Tuning a helical minibinder against a bacterial response regulator

The target is a bacterial response regulator transcription factor, a kind of protein that links environmental signals to gene expression. The site is a largely nonpolar helix near its N-terminus, together with neighboring loops and a strand. The binder is a helical protein of 90 residues.

Target sequence: MKILLVEDDPLLGRSVKLGLEELGWIVDLAQDGEEGLHIAKNSAFDMFVVDRMLPKLSGVELIRDLREQQINGSAIIITALGSTADKISGLEVADDYIVKPFEMGELVARIKAVHRRSIGKTQAVHAYGNLAINLSEQSVAVNGERLDLTAKEFDLLESLASRQNVVCSRAELSGLLYSFNGEPESNSLDVLLGRLRKKLHAATVEIVTVRSKGFMLRVE

Starting binder: SKRFFSQVLRRYLYRMGYLLEQVGDKEFVEKVKEAKDDDELLEVVAEYLKKNGFDIDPDDYDDENEEEIAKKLNKAYKKLKKIMKKKRKQ

Here is the predicted structure of the unmutated complex.
Amino acid sequence: MKILLVEDDPLLGRSVKLGLEELGWIVDLAQDGEEGLHIAKNSAFDMFVVDRMLPKLSGVELIRDLREQQINGSAIIITALGSTADKISGLEVADDYIVKPFEMGELVARIKAVHRRSIGKTQAVHAYGNLAINLSEQSVAVNGERLDLTAKEFDLLESLASRQNVVCSRAELSGLLYSFNGEPESNSLDVLLGRLRKKLHAATVEIVTVRSKGFMLRVE
Amino acid sequence: SKRFFSQVLRRYLYRMGYLLEQVGDKEFVEKVKEAKDDDELLEVVAEYLKKNGFDIDPDDYDDENEEEIAKKLNKAYKKLKKIMKKKRKQ
């Protein structure tokens, strides 16, 4: 996935850029709306992550200009805490928004959800052997029998399944866990993987540990 | 890709610097805006982390495994996050 990030705060911008790149995504960073518009006109992106308040050209104006020029890509607005949500309700230029301050896991989850909607209009249910993942219902079944998964367990399984037979690093998978406010200090990826493996005992797919590298969902 | 700030160290310094910024320390915010490049920015962040009890010296991480570095820095990040969350209620 290729992302254009437009953020004038140098700490937030660099933090987000490096955090998203850790997940294997390509991120270009612009520090004002005019720079952002210039880059967007000269390169293709899957996703625009844009601060509402930017120098020179506001985030809303930037996204509107992209739409008017028929430049493709999903858009997420970063906005400040407070009454901003109430004031945004008449301006539907973006596909989602996120309120500052936010954790990287929350931003990642919103990017994945928006991207899934942009490509998932062709399929709602994905099959992996006898395992079925319904993205619309956020449910999982093995041989047609629903599994009782927590939200964390579902997100982990879906992340592994979206890149079936490809090793996902610990850093990539742990990014999902960073999205939880008041994140439990004792929660570990290994605990969630163990619980998920136990629930998948009847599945023809397998969560494989690749020593020193990460985990993958093996699918025949 | 500067030699004295490894990629892992830079990732965590930017994250921790953003936490410091949320408290709204006027001097810190001004120095961040005045920084001319990434090296100056990271030095400002390191200075103010030290003022908050987090002495992050890039020379202390020169030969360490990236995974080991990330573990140490993640612990510091979590501690800083707790401290800054308490200060932000203002």

All structures and binding effects described here are computed predictions, not laboratory findings.

The target helix presents Pro10, Leu11, Leu12, Arg14, Ser15, Leu18, Gly19 and Glu22, with Asp9, Glu103 and Phe180 in nearby loops. Each mutant is built from the incumbent, the best design so far, and compared with it. Mutations always refer to the binder.

Problem: What happens with V8T and Y12L, both in helix 1?

Solution: The predicted effect is strongly negative. Neither Val8 nor Tyr12 of the binder has a steady target contact, yet the mutant cannot be placed reliably on the target. Contacts do not explain this, and the starting design remains the incumbent.

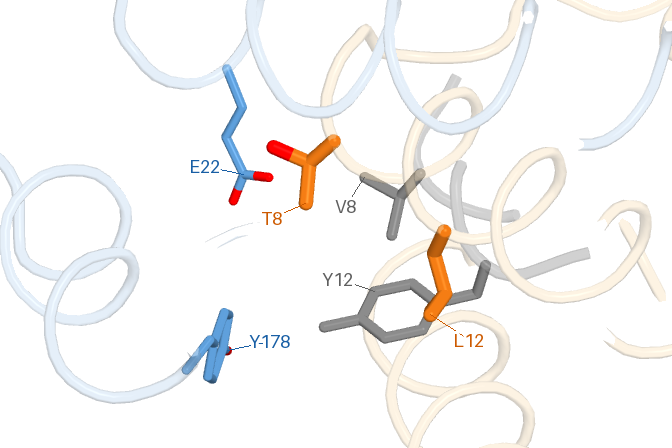
V8T and Y12L near target Glu22 and Tyr178, with old side chains gray, new ones orange and target residues blue. Dashes in these pictures mark polar contacts in a single prediction; the text goes by what most predictions agree on, which may be fewer bonds.

Problem: How does the binder respond to E21H in helix 1 and K82R in helix 4?

Solution: The pair has a strongly negative predicted effect and is dropped. Binder Glu21 rests on target Leu11, close to the like charge of Asp9. Histidine touches both and hydrogen-bonds to Asp9, which looks helpful, and binder Tyr18 reaches target Phe180. Position 82 makes no steady contact either way. However, binder Lys81 loses its salt bridge to target Glu103, which may be part of the cost.

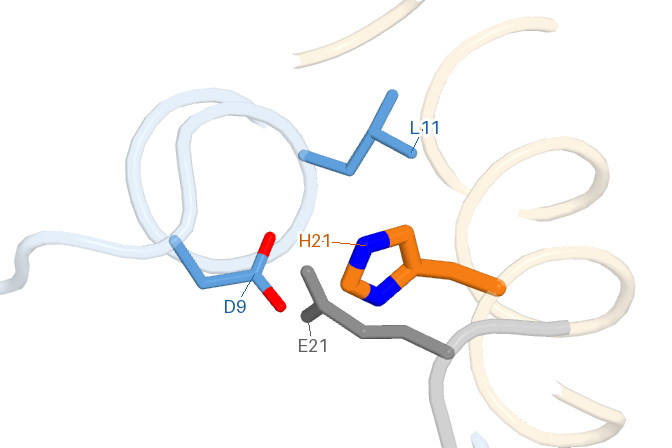
E21H beside target Asp9 and Leu11.

Problem: What about L19Y and E21K, both in helix 1?

Solution: The predicted effect is negative, so the incumbent stays. Binder Lys21 turns the repulsion with target Asp9 into a salt bridge and keeps the Leu11 contact, while position 19 stays off the interface. Binder Gln7 and Tyr18 gain packing, but Val32 leaves target Pro10 and the Lys81 bridge breaks again. An attractive new charge pair does not guarantee a better whole.

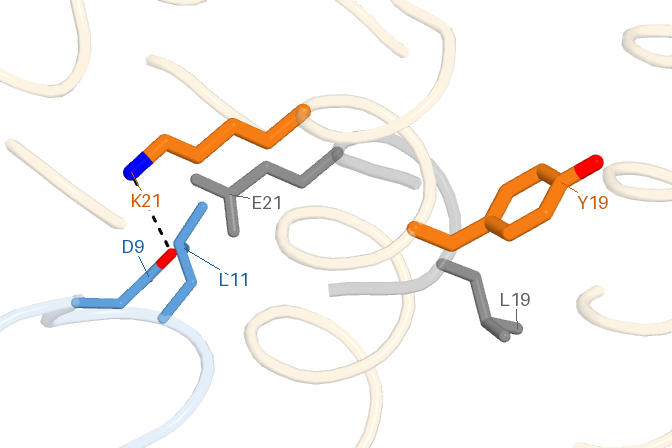
E21K and L19Y, with target Asp9 and Leu11.

Problem: What follows from combining E21Q with L41A in helix 3?

Solution: Here the prediction is strongly negative, and neither mutation is kept. No dependable binding arrangement emerges. Glutamine removes the charge next to target Asp9, but alanine removes most of binder Leu41, which covers target Pro10, Leu11 and Arg14. The lost nonpolar surface is a plausible cause, though untested alone.

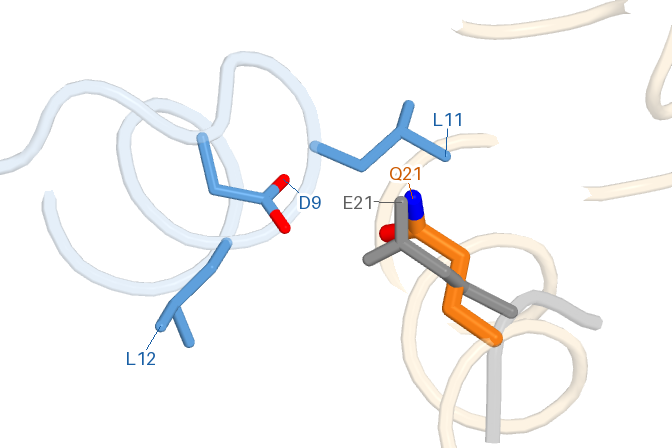
E21Q with target Asp9, Leu11 and Leu12.

Problem: How do F28Y in helix 2 and R88L in helix 4 fare?

Solution: They are discarded, with a strongly negative predicted effect. Binder Phe28 lies against target Leu11, whereas Arg88 only grazes Pro101. The mutant's placement is uncertain. Tyrosine's hydroxyl may suit that greasy contact poorly, but R88L could also contribute.

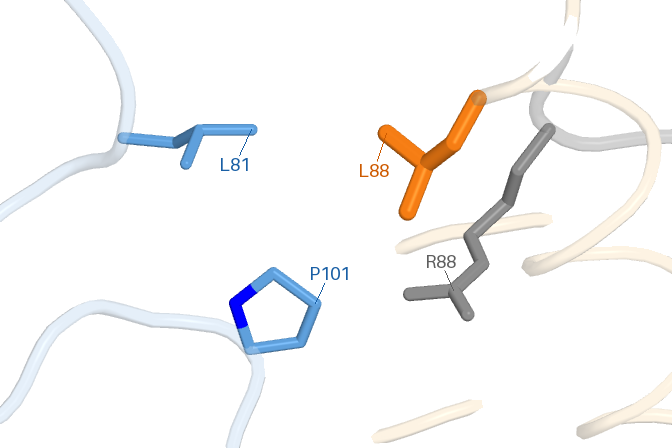
R88L near target Leu81 and Pro101.

Problem: What do the helix 1 neighbors Y14F and R15Q do?

Solution: The predicted effect is positive, and this mutant becomes the incumbent. Binder Phe14 covers target Arg14, Ser15 and Leu18, as tyrosine did, and Gln15 brushes Ser15, as arginine did. The binder shifts, bringing its Tyr18 against target Asp9. Shedding a hydroxyl near a leucine, or a positive charge in the vicinity of target Arg14, might help; the two cannot be separated.

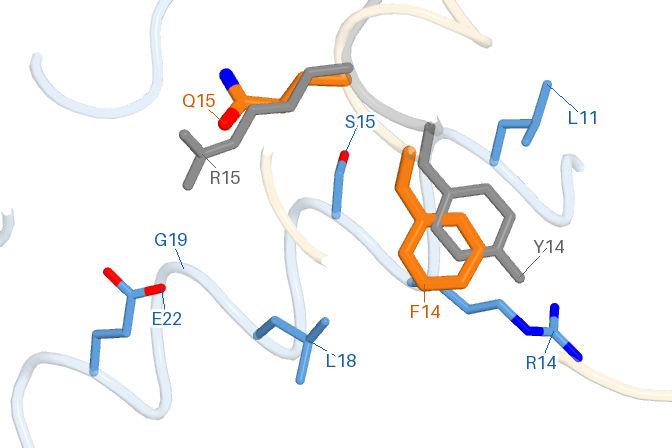
Y14F and R15Q facing target Arg14, Ser15 and Leu18.

Problem: What comes of V32A in helix 2 with D38L in helix 3?

Solution: A strongly negative effect is predicted, leaving the incumbent in place. Binder Val32 sits on target Leu11, and Asp38 both packs and forms a salt bridge with target Arg14. Alanine offers less surface and leucine no charge, so either could explain why the mutant finds no convincing position.

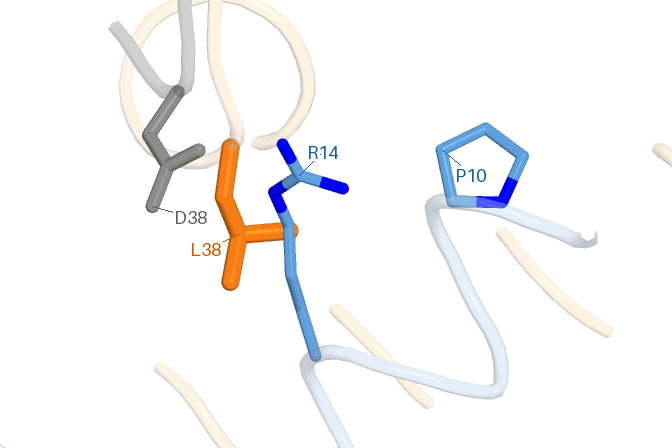
D38L near target Pro10 and Arg14.

Problem: How does E21R perform alongside Y77F in helix 4?

Solution: This pair is also rejected, its predicted effect strongly negative. Arginine could in principle pair with target Asp9, but no trustworthy complex results. Binder Tyr77, which hydrogen-bonds to target Glu103 in the starting design, only skims it in the incumbent. The contacts give no clear cause.

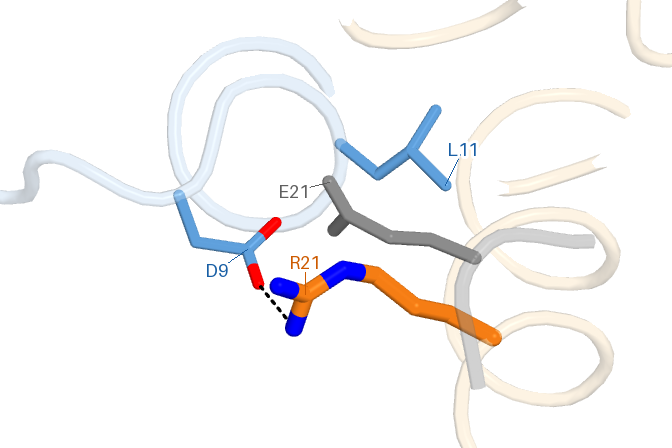
E21R beside target Asp9 and Leu11.

Problem: What if Q7N in helix 1 accompanies D38S?

Solution: The prediction is strongly negative, and the incumbent holds. Binder Gln7 lightly touches target Leu18 and Glu21, so it seems to have little to lose. Serine at 38 is polar but cannot form the salt bridge to target Arg14, the likelier reason that the binding position becomes unclear.

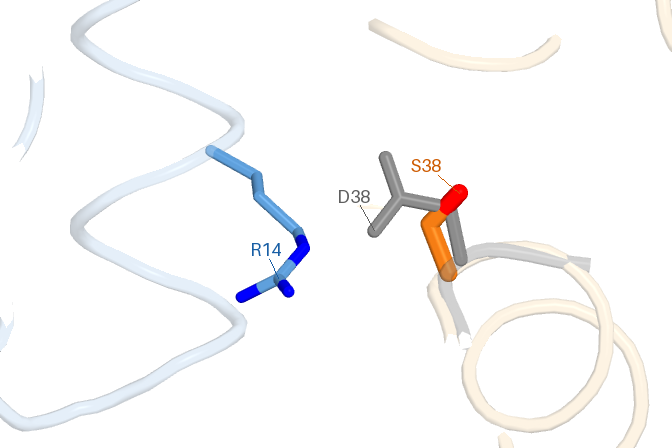
D38S near target Arg14.

Problem: What does V8T do when paired with Y48Q in helix 3?

Solution: The predicted effect is positive, and both mutations join the incumbent. Binder Thr8 just reaches target Glu22, position 48 has no steady contact before or after, and binder Arg11 gains packing on target Phe180. That new contact may help, but neither mutation can take the credit alone. The earlier V8T mutant may have suffered from Y12L, although its background also differed.

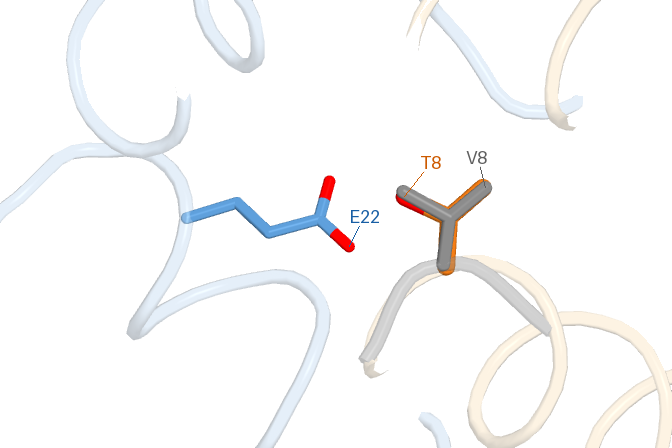
V8T near target Glu22.

Problem: How do R10F and Y18S, both in helix 1, affect the design?

Solution: Their predicted effect is strongly negative, so they go no further. Binder Tyr18 lies on target Asp9 and Leu12, while the small serine holds neither. Position 10 merely trades a glancing contact with target Leu18 for one with Ser15. The binder moves, losing Asp38's packing on target Arg14 and Leu41's on Pro10. The ring may therefore help seat the whole binder.

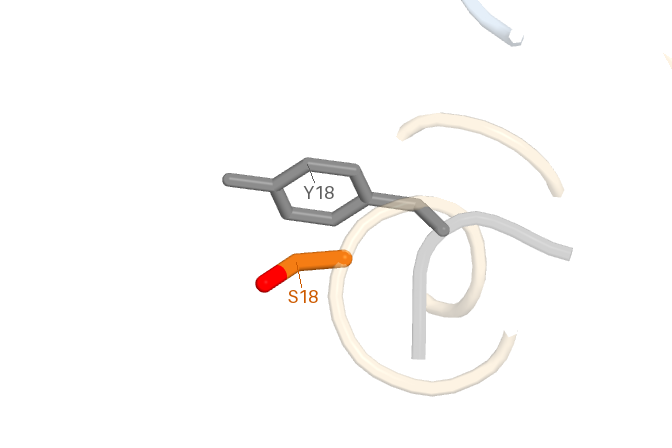
Y18S, with no target residue close enough to be drawn.

Problem: What results from Q7R and Y18M in helix 1?

Solution: The incumbent survives, because the predicted effect is strongly negative. The mutant has no well-defined placement. Flexible methionine may be a poor substitute for the flat ring on target Asp9 and Leu12. Binder Gln7 only borders target Leu18 and Glu22, but the larger arginine could also be responsible.

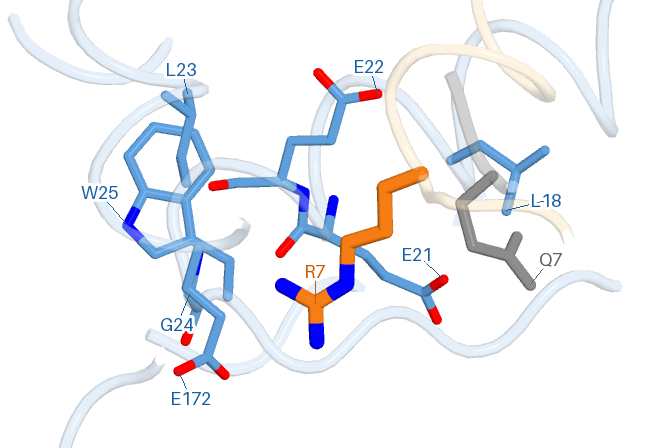
Q7R near target Leu18, Glu21 and Glu22.

Problem: How does the reversal F14Y fare together with D38E?

Solution: Strongly negative is the predicted verdict, and both are set aside. Binder Tyr14 keeps its partners and adds target Leu11, but Glu38 loses hold of target Arg14 despite retaining the charge. The binder shifts and gains contacts through Gln7, Arg11's backbone and Tyr18, while Phe28 leaves target Leu11, Val32 leaves Pro10 and Arg11 leaves Phe180. Side-chain length at 38 may matter as well as charge.

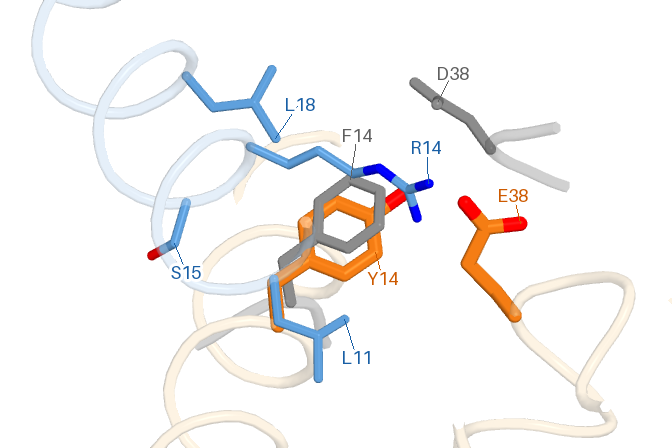
F14Y and D38E with target Leu11, Arg14, Ser15 and Leu18.

Problem: What happens with D38W and Y77F?

Solution: The predicted effect is strongly negative, and the incumbent is unchanged. Bulky, uncharged tryptophan cannot reproduce the salt bridge to target Arg14, and the complex is not reliably defined. Phenylalanine also removes the hydroxyl of binder Tyr77, near target Glu103, so the blame may be shared.

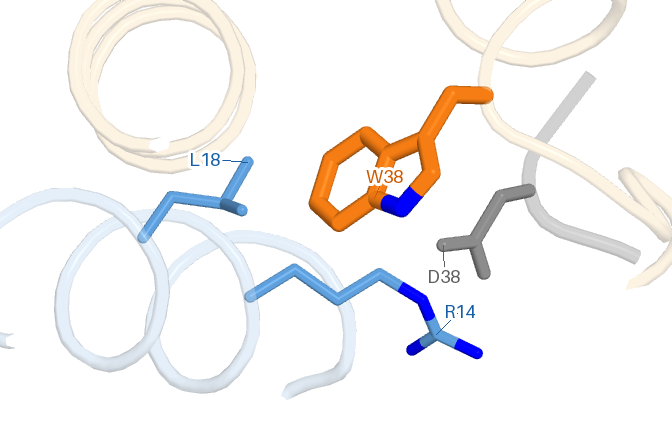
D38W near target Arg14 and Leu18.

Problem: What do R11K in helix 1 and K78N in helix 4 bring?

Solution: They bring a negative predicted effect and are not adopted. Binder Lys11 keeps the salt bridge to target Glu22 and the packing on Leu18, but exchanges Phe180 for Gly19. Position 78 swaps a faint contact with target Asn181 for one with Glu183. Arginine's broad, flat tip may suit the aromatic ring better than lysine's amine.

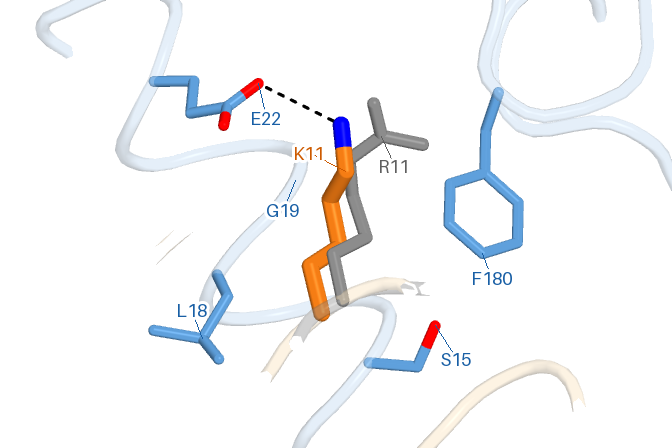
R11K with target Leu18, Gly19, Glu22 and Phe180.

The best design carries V8T, Y14F, R15Q and Y48Q. It is predicted to be far better than the start, with a confidently modelled interface.

Final binder: SKRFFSQTLRRYLFQMGYLLEQVGDKEFVEKVKEAKDDDELLEVVAEQLKKNGFDIDPDDYDDENEEEIAKKLNKAYKKLKKIMKKKRKQ

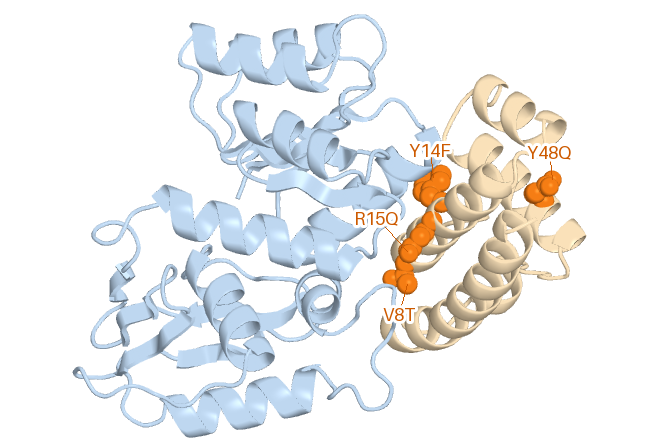
The final complex, with the target pale blue, the binder pale orange and side chains that differ from the start as orange spheres.

For this target, the predictions favor nonpolar cover with well-placed charges around it. Binder Phe28, Val32 and Leu41 enclose target Leu11, the latter two also reaching Pro10. Aromatic rings suit binder positions 14 and 18, with phenylalanine on target Arg14, Ser15 and Leu18, and tyrosine on Asp9 and Leu12. The favored salt bridges join binder Asp38 to target Arg14, Arg11 to Glu22, and Lys81 to Glu103, with Arg11 also resting on Phe180.

The predictions discourage shrinking the nonpolar side chains, removing the ring at 18, or replacing Asp38, even with glutamate. No mutant replacing binder Glu21 improves the design either, despite its like-charged neighbor. Because every mutant carries two mutations, these preferences are inferences rather than isolated effects.